# Reading an antibody interface on an inhibitor I9 domain

The surface covered by this antibody Fv is a patch of hydrophobic strand residues, bordered by acidic side chains, a helix and several loops. It belongs to an inhibitor I9 domain-containing protein from Rhizobiaceae. All structures and binding effects described here come from a prediction model, not from experiments.

Target: MKSLYYSIVVDETHLTQTNSIAEAASARGFEVRQVVSEIGAIFGCADQATLERLQQIPGVEEIRPCEDFQLPTFDPSTPQ

Starting antibody: VH: QVQLVQSGAEVKKPGSSVKVSCKTSGGSFSSYGYNWVRQAPGQGPEWMGRVILIFDTINYAQKFQGRITITADKSTSTAYMELSSLTSEDTAIYYCARTLRPLSISKLAYWGQGTLVTVSS VL: QSVLTQPPSASGTPGQRVTISCSGSSSNIRFSSVNWYQHLPGTAPKLLMSSNRPAPSGVPARFSGSKSGTSASLAISGLRSEDEADYYCASYDSSLRANVFGGGTKLTVL

Co-folded model of the target and the binder:
Amino acid sequence: MKSLYYSIVVDETHLTQTNSIAEAASARGFEVRQVVSEIGAIFGCADQATLERLQQIPGVEEIRPCEDFQLPTFDPSTPQ
Amino acid sequence: QVQLVQSGAEVKKPGSSVKVSCKTSGGSFSSYGYNWVRQAPGQGPEWMGRVILIFDTINYAQKFQGRITITADKSTSTAYMELSSLTSEDTAIYYCARTLRPLSISKLAYWGQGTLVTVSS
Amino acid sequence: QSVLTQPPSASGTPGQRVTISCSGSSSNIRFSSVNWYQHLPGTAPKLLMSSNRPAPSGVPARFSGSKSGTSASLAISGLRSEDEADYYCASYDSSLRANVFGGGTKLTVL
Repeated sequence: MKSLYYSIVVDETHLTQTNSIAEAASARGFEVRQVVSEIGAIFGCADQATLERLQQIPGVEEIRPCEDFQLPTFDPSTPQ
Repeated sequence: QVQLVQSGAEVKKPGSSVKVSCKTSGGSFSSYGYNWVRQAPGQGPEWMGRVILIFDTINYAQKFQGRITITADKSTSTAYMELSSLTSEDTAIYYCARTLRPLSISKLAYWGQGTLVTVSS
Repeated sequence: QSVLTQPPSASGTPGQRVTISCSGSSSNIRFSSVNWYQHLPGTAPKLLMSSNRPAPSGVPARFSGSKSGTSASLAISGLRSEDEADYYCASYDSSLRANVFGGGTKLTVL
């Protein structure tokens, strides 16, 4: 199966658990590349089978393929 | 608290353009995505495009590619949508909508009041 | 016409339970949240539900949502006359790179 880039969006009630959600995603086969806990974003690579397992994680609002995947520039002074 | 206020109704002739404004207050303008959705009489809503300010990206629905322009002015906290080459099929209420969170692209939590655009000869 | 399929109408009497369905595909509902909007005449649409999560603006507990596979549903229990409205489902479609909507369901409270 082909791995593609995805973003996992953490819902507003789980933002403080973003790192735990990233660990849960990694345990299910998501290759975590970057975590931006301030906005609840987890970026990485997955195949299709992994996507189905990721939907079961509490606090995941959305998993979207990023055909124009753009890692945000992270400067602590940058607004969310 | 978050409030989106759109420009007033417009009557346009076929072949002309319309530019609708969407001024925001009550939140950080630069952190969010601003989406444009229209609804023609008797039809469901139709997504037209968005600007995502935190990433400086703009996306258009394929149907409108080539005649839609979405812009934003951070100094006035205002988003704009311009649609050119209007036909009677473009008669609709045009909405701007802000996402709930910076990265949400689909959760349109805050909506403007709508702008009726009527295209008639 | 609409990428997502909804029944055009639904009805119930006060106190009953009504379910509104939304059918999509693997390019949208399967991997993206389903958002439900309530649209009252003369007002802007209101975000009501995202999959099974009510919107932060406060939504009566009698509203519930779910999704399974490529389908989603919105359920309204204890139906009230103020629930009479148009209801739209929406999702992100990765194939179209667009938000997509259903054609809407007009709910009538008899």

Numbering is sequential along each chain. Each round alters the reference, meaning the best design so far.

## Heavy-chain CDR1, CDR2 and the target's tail

Round 1 makes the heavy-chain replacement p.Phe55Trp, and predicted binding is about the same. Phenylalanine rests against target Pro72. The tryptophan variant cannot be placed reliably, so its contacts offer no explanation, and the reference stands.

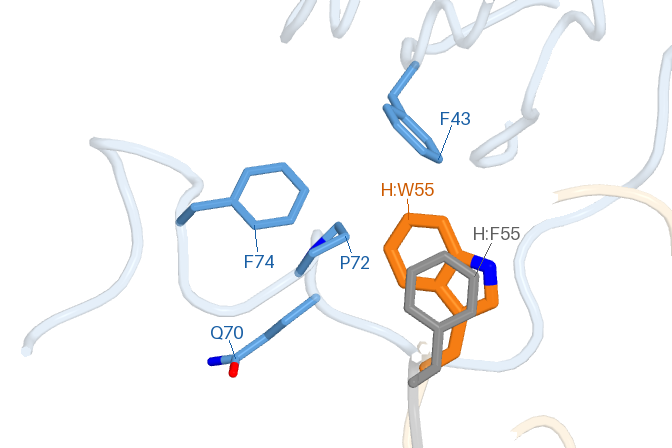
Heavy-chain p.Phe55Trp near target Pro72 and Phe74, with the old side chain gray, the new one orange and target residues blue. The close-ups each come from a single predicted structure, whose polar contacts are dashed; only those that persist from model to model count as bonds in the text.

Round 2 combines heavy-chain p.Ser31Thr and p.Thr57Val, with no clear change in expected affinity. Ser31 only grazes target Gln80, and Thr57 has no lasting partner. The new pose is uncertain, and neither replacement is kept.

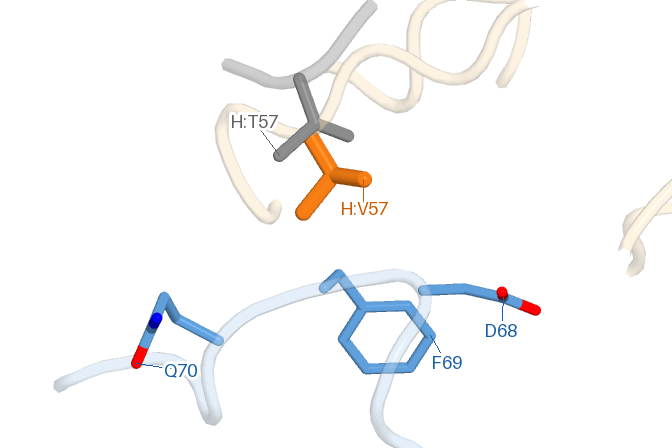
Heavy-chain p.Thr57Val beside target Asp68, Phe69 and Gln70.

## The central strands and their acidic border

In round 3, heavy-chain p.Ile105Phe and light-chain p.Arg30Gln are computed to be roughly neutral. Phe105 keeps isoleucine's contact with target Arg64 and reaches Phe69, while Gln30 trades a salt bridge to target Glu52 for a backbone hydrogen bond with Gln55. Gains and losses may cancel, and the reference is unchanged.

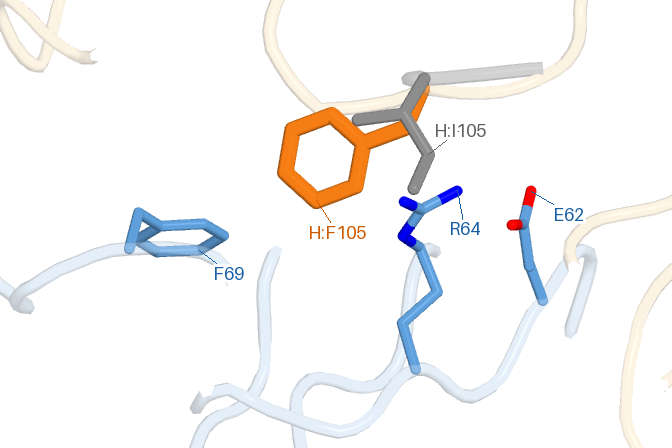
Heavy-chain p.Ile105Phe with target Glu62, Arg64 and Phe69.

Round 4 pairs heavy-chain p.Ile105Ala with light-chain p.Arg53Leu and is predicted to stabilize the complex greatly. Ala105 still touches target Arg64 and adds a backbone hydrogen bond to Glu62, perhaps because a small side chain lets the loop approach. Leu53 gives up a salt bridge with target Asp11 to lie against Asp11 and Thr13. Exposed salt bridges compete with water, so packing can be a good trade. Both replacements enter the reference.

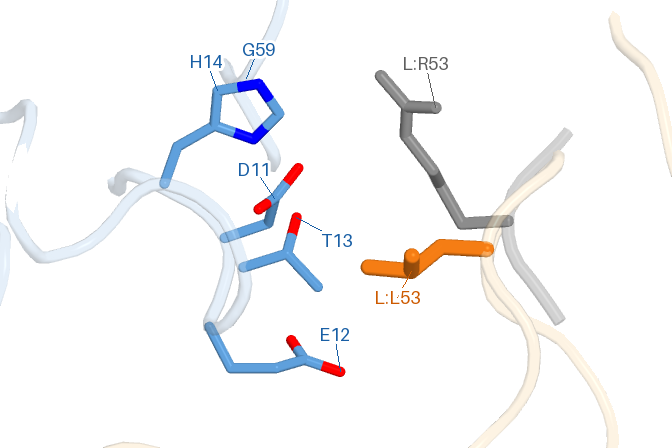
Light-chain p.Arg53Leu beside target Asp11, Glu12 and Thr13.

With heavy-chain p.Ser30Ala and p.Arg101Pro in round 5, predicted binding is weaker. Position 30 has no steady contact either way. Arg101 hydrogen-bonds to the backbone of target Val10 and Ile39, whereas proline, which has no donor, only lies against Asp11, Glu12 and Glu61. Two hydrogen bonds from other antibody residues to target Glu61 also disappear. These losses probably outweigh new packing by heavy-chain CDR2, and the pair is dropped.

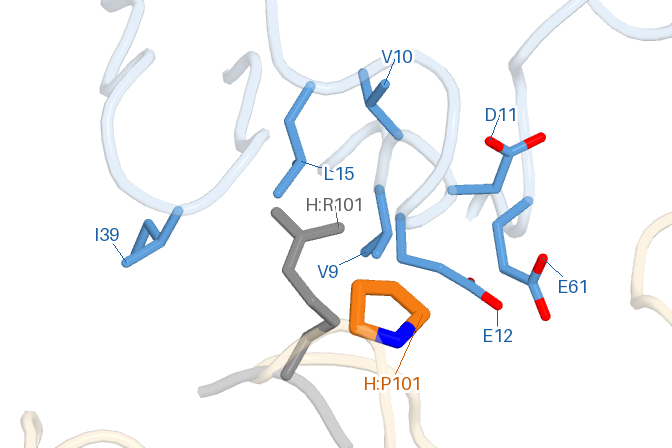
Heavy-chain p.Arg101Pro among target Val10, Glu12, Ile39 and Glu61.

Round 6 brings heavy-chain p.Leu103Met and light-chain p.Ser33Ala, which together are expected to enhance affinity. Leu103 touches target Val9 and Phe43, and the longer, more flexible methionine also reaches Ile39 and Ala41. Ala33 loses serine's side-chain hydrogen bond to target Glu61 but keeps the bond between their backbones. Fuller coverage of the hydrophobic patch is a plausible cause, and both replacements are carried forward.

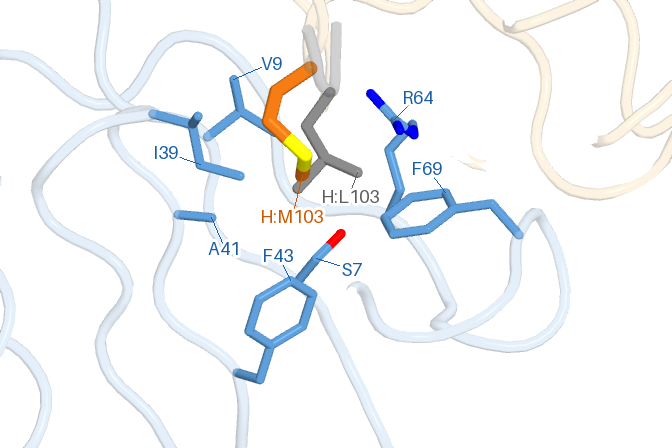
Heavy-chain p.Leu103Met with target Val9, Ile39, Ala41 and Phe43.

Heavy-chain p.Asn59Leu and p.Ser104Gly, in round 7, are computed to be unfavorable. Neither residue at position 59 engages the target steadily. Glycine removes the hydroxyl that bonds Ser104 to target Glu61, and its loop neighbors lose contacts with target Arg64, which suggests a looser loop. The reference stays.

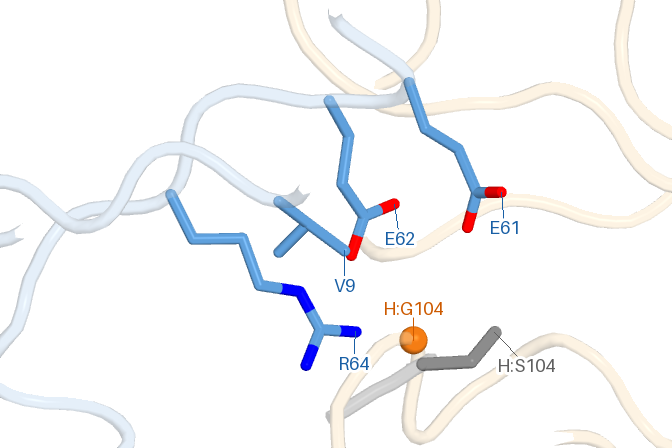
Heavy-chain p.Ser104Gly near target Val9, Glu61 and Glu62.

Round 8 restores two starting residues through heavy-chain p.Met103Leu and light-chain p.Leu53Arg, and predicted binding is much weaker. Leu103 touches target Ile39 and Phe69 but misses Val9, Ala41 and Phe43. Arg53 regains the salt bridge to target Asp11 and loses contact with Thr13. Either replacement could contribute, and neither is retained.

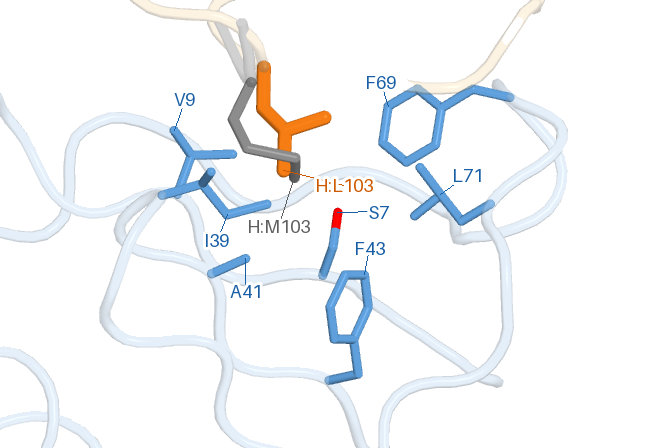
Heavy-chain p.Met103Leu with target Val9, Ile39, Phe43 and Phe69.

In round 9, heavy-chain p.Arg101Gly with light-chain p.Phe31Trp is predicted to destabilize the complex severely. Gly101 keeps none of arginine's contacts with target Val10, Glu12 and Ile39. Trp31, like phenylalanine, lies against target Leu51 and Gln55 and bonds to the Ile63 backbone. The missing arginine is thus the likelier cause, consistent with round 5. The pair is discarded.

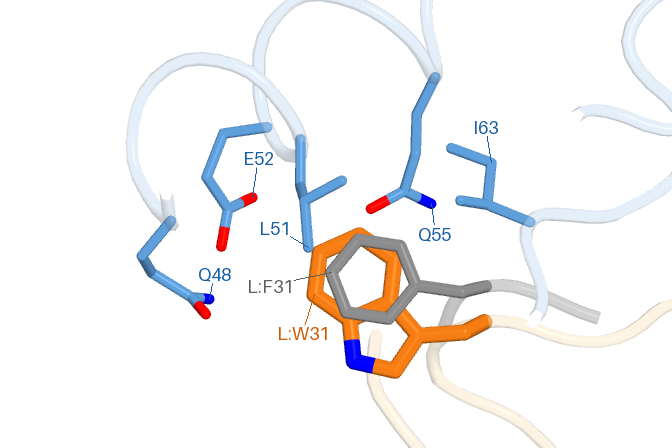
Light-chain p.Phe31Trp beside target Leu51, Glu52, Gln55 and Ile63.

Round 10 introduces heavy-chain p.Met103Gly and light-chain p.Tyr92Arg and is expected to reduce affinity sharply. No dependable pose emerges, so we can reason only from the old contacts. Glycine has no side chain to cover methionine's hydrophobic patch, and arginine brings a like charge to where tyrosine leans on target Arg64. The reference holds.

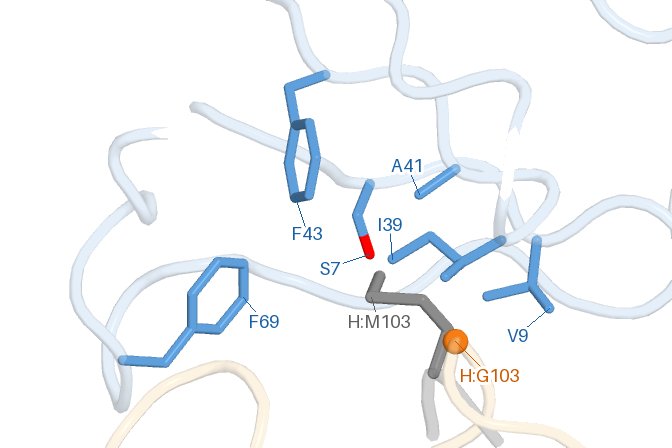
Heavy-chain p.Met103Gly with target Val9, Ile39, Ala41 and Phe43.

Light-chain p.Ser32Gly, alone in round 11, leaves predicted binding essentially unchanged. Both residues merely brush the target around Glu61 and Glu62, so there seems little to gain or lose. Serine remains.

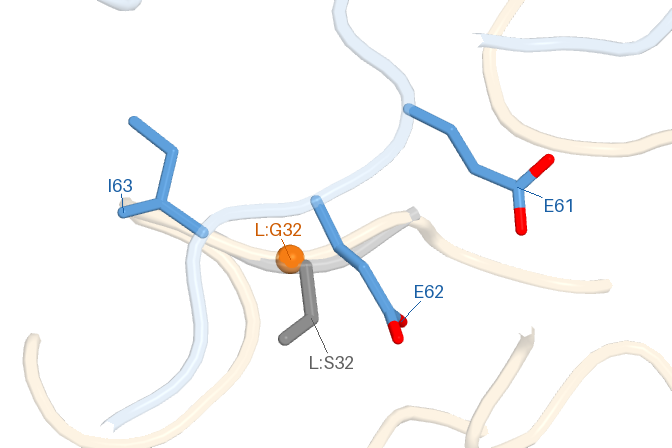
Light-chain p.Ser32Gly near target Glu61, Glu62 and Ile63.

Round 12 makes light-chain p.Leu53Arg by itself, and the replacement is computed to be unfavorable. Again a salt bridge with target Asp11 comes at the expense of contact with Thr13. Leucine is kept, and its packing appears to suit this loop better than charge pairing does. Round 8 differs only by also having leucine at heavy-chain 103, so its larger loss suggests that methionine contributes too.

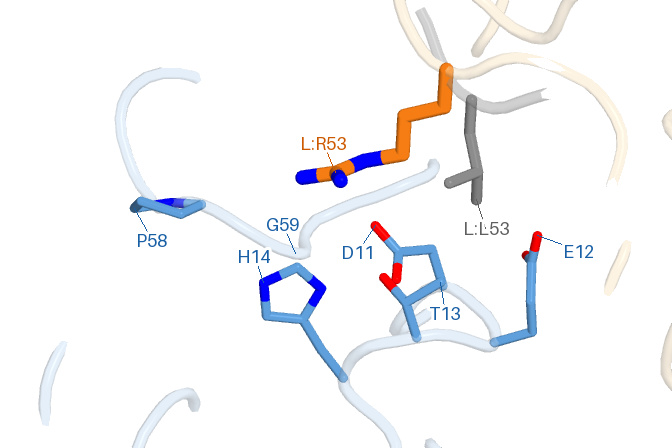
Light-chain p.Leu53Arg beside target Asp11, Glu12 and Thr13.

## Between the hydrophobic patch and the tail

For heavy-chain p.Ser31Tyr and p.Met103Asp in round 13, predicted binding is far weaker. The variant's pose is unresolved. Ser31 only skims target Thr78, whereas Met103 covers the hydrophobic patch, where a carboxylate would probably be costly to bury. A clash from tyrosine cannot be excluded, and both replacements are set aside.

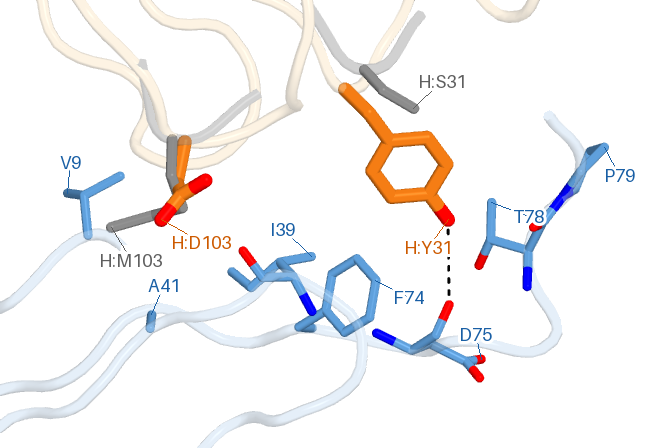
Heavy-chain p.Met103Asp and p.Ser31Tyr with target Val9, Ile39, Ala41 and Thr78.

Round 14 makes heavy-chain p.Pro102Leu, which is predicted to stabilize the complex. Proline has no persistent contact, but leucine settles against target Ile39 and Phe74 and forms a backbone hydrogen bond with Gln80. Heavy-chain Arg101 also recovers a salt bridge to target Glu61. Added nonpolar contact and a freer backbone may both help. This design becomes the reference.

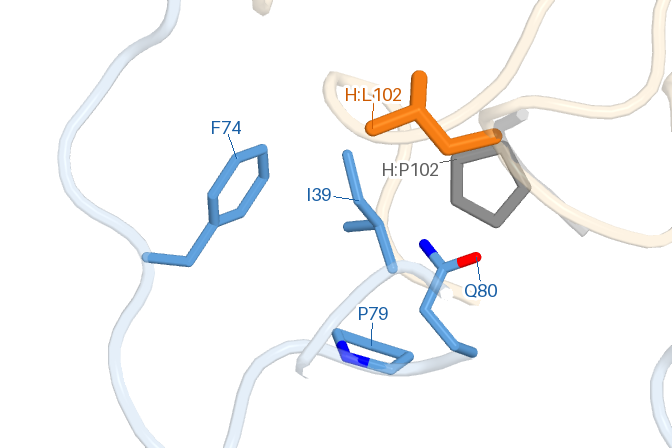
Heavy-chain p.Pro102Leu among target Ile39, Phe74, Pro79 and Gln80.

Heavy-chain p.Tyr32His, in round 15, has little effect on expected affinity. Either ring makes only glancing contact with target Pro79 and Gln80, which may explain the tolerance. The reference keeps tyrosine.

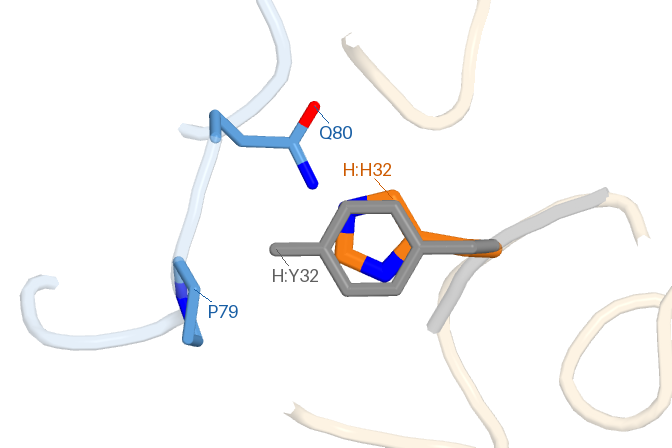
Heavy-chain p.Tyr32His near target Pro79 and Gln80.

## The light chain at the helix and adjoining strand

Round 16 combines light-chain p.Phe31Glu and p.Tyr92Trp and is computed to be highly unfavorable. In the reference, Phe31 covers target Leu51, Glu52 and Gln55, while Tyr92 meets target Arg64. Glutamate would put a negative charge near Glu52, and tryptophan might crowd its site, but without a reliable pose both ideas are conjecture. Neither replacement is adopted.

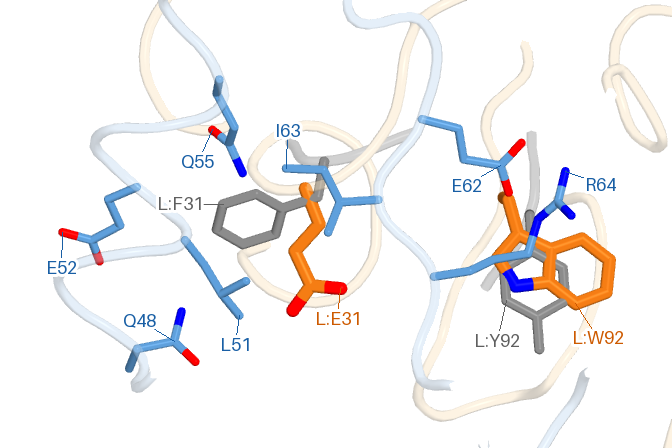
Light-chain p.Phe31Glu and p.Tyr92Trp with target Leu51, Glu52, Gln55 and Arg64.

In round 17, light-chain p.Phe31Val and p.Tyr92Val are expected to reduce affinity greatly. Val31 still touches the helix but loses the backbone bond to target Ile63, and Val92 contacts target Pro65 instead of Arg64. The antibody shifts, gaining hydrogen bonds to target Glu62 while heavy-chain Arg101 loses its bond to target Ile39. One or both aromatic rings may therefore help seat the whole Fv. The reference is retained.

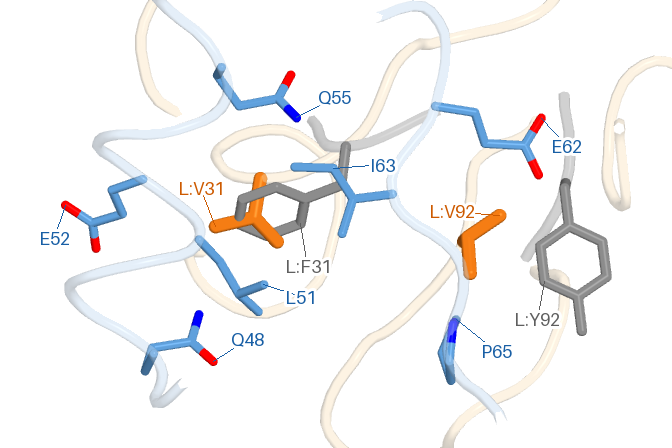
Light-chain p.Phe31Val and p.Tyr92Val with target Leu51, Glu52, Ile63 and Pro65.

## The interface as a whole

The best design is that of round 14, with predicted binding far stronger than at the start. It carries heavy-chain p.Pro102Leu, p.Leu103Met and p.Ile105Ala, plus light-chain p.Ser33Ala and p.Arg53Leu.

Final antibody: VH: QVQLVQSGAEVKKPGSSVKVSCKTSGGSFSSYGYNWVRQAPGQGPEWMGRVILIFDTINYAQKFQGRITITADKSTSTAYMELSSLTSEDTAIYYCARTLRLMSASKLAYWGQGTLVTVSS VL: QSVLTQPPSASGTPGQRVTISCSGSSSNIRFSAVNWYQHLPGTAPKLLMSSNLPAPSGVPARFSGSKSGTSASLAISGLRSEDEADYYCASYDSSLRANVFGGGTKLTVL

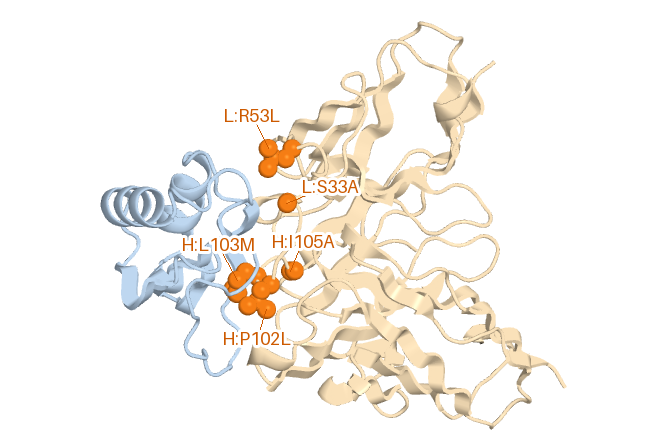
The final complex, with the target pale blue, the antibody pale orange and side chains that differ from the start as orange spheres.

The predictions favor a heavy-chain CDR3 that sets nonpolar side chains between polar anchors. Met103 covers target Val9, Ile39, Ala41 and Phe43, and heavy-chain Leu102 extends that cover to target Phe74. On either side, heavy-chain Arg101 and Ser104 engage the target backbone and Glu61. On the light chain, the predictions prefer leucine to arginine at 53 and support keeping aromatic Phe31 and Tyr92. Alanine fits at heavy-chain 105 and light-chain 33, although neither is tested alone.

The replacements tried at heavy-chain 32, 55 and 57 and light-chain 32 make little predicted difference. Mostly on the evidence of paired replacements, the predictions disfavor glycine or aspartate over the hydrophobic patch, removal of the polar anchors, and shrinking both light-chain rings. Even beside an acidic loop, they can favor a well-placed nonpolar side chain over a salt bridge.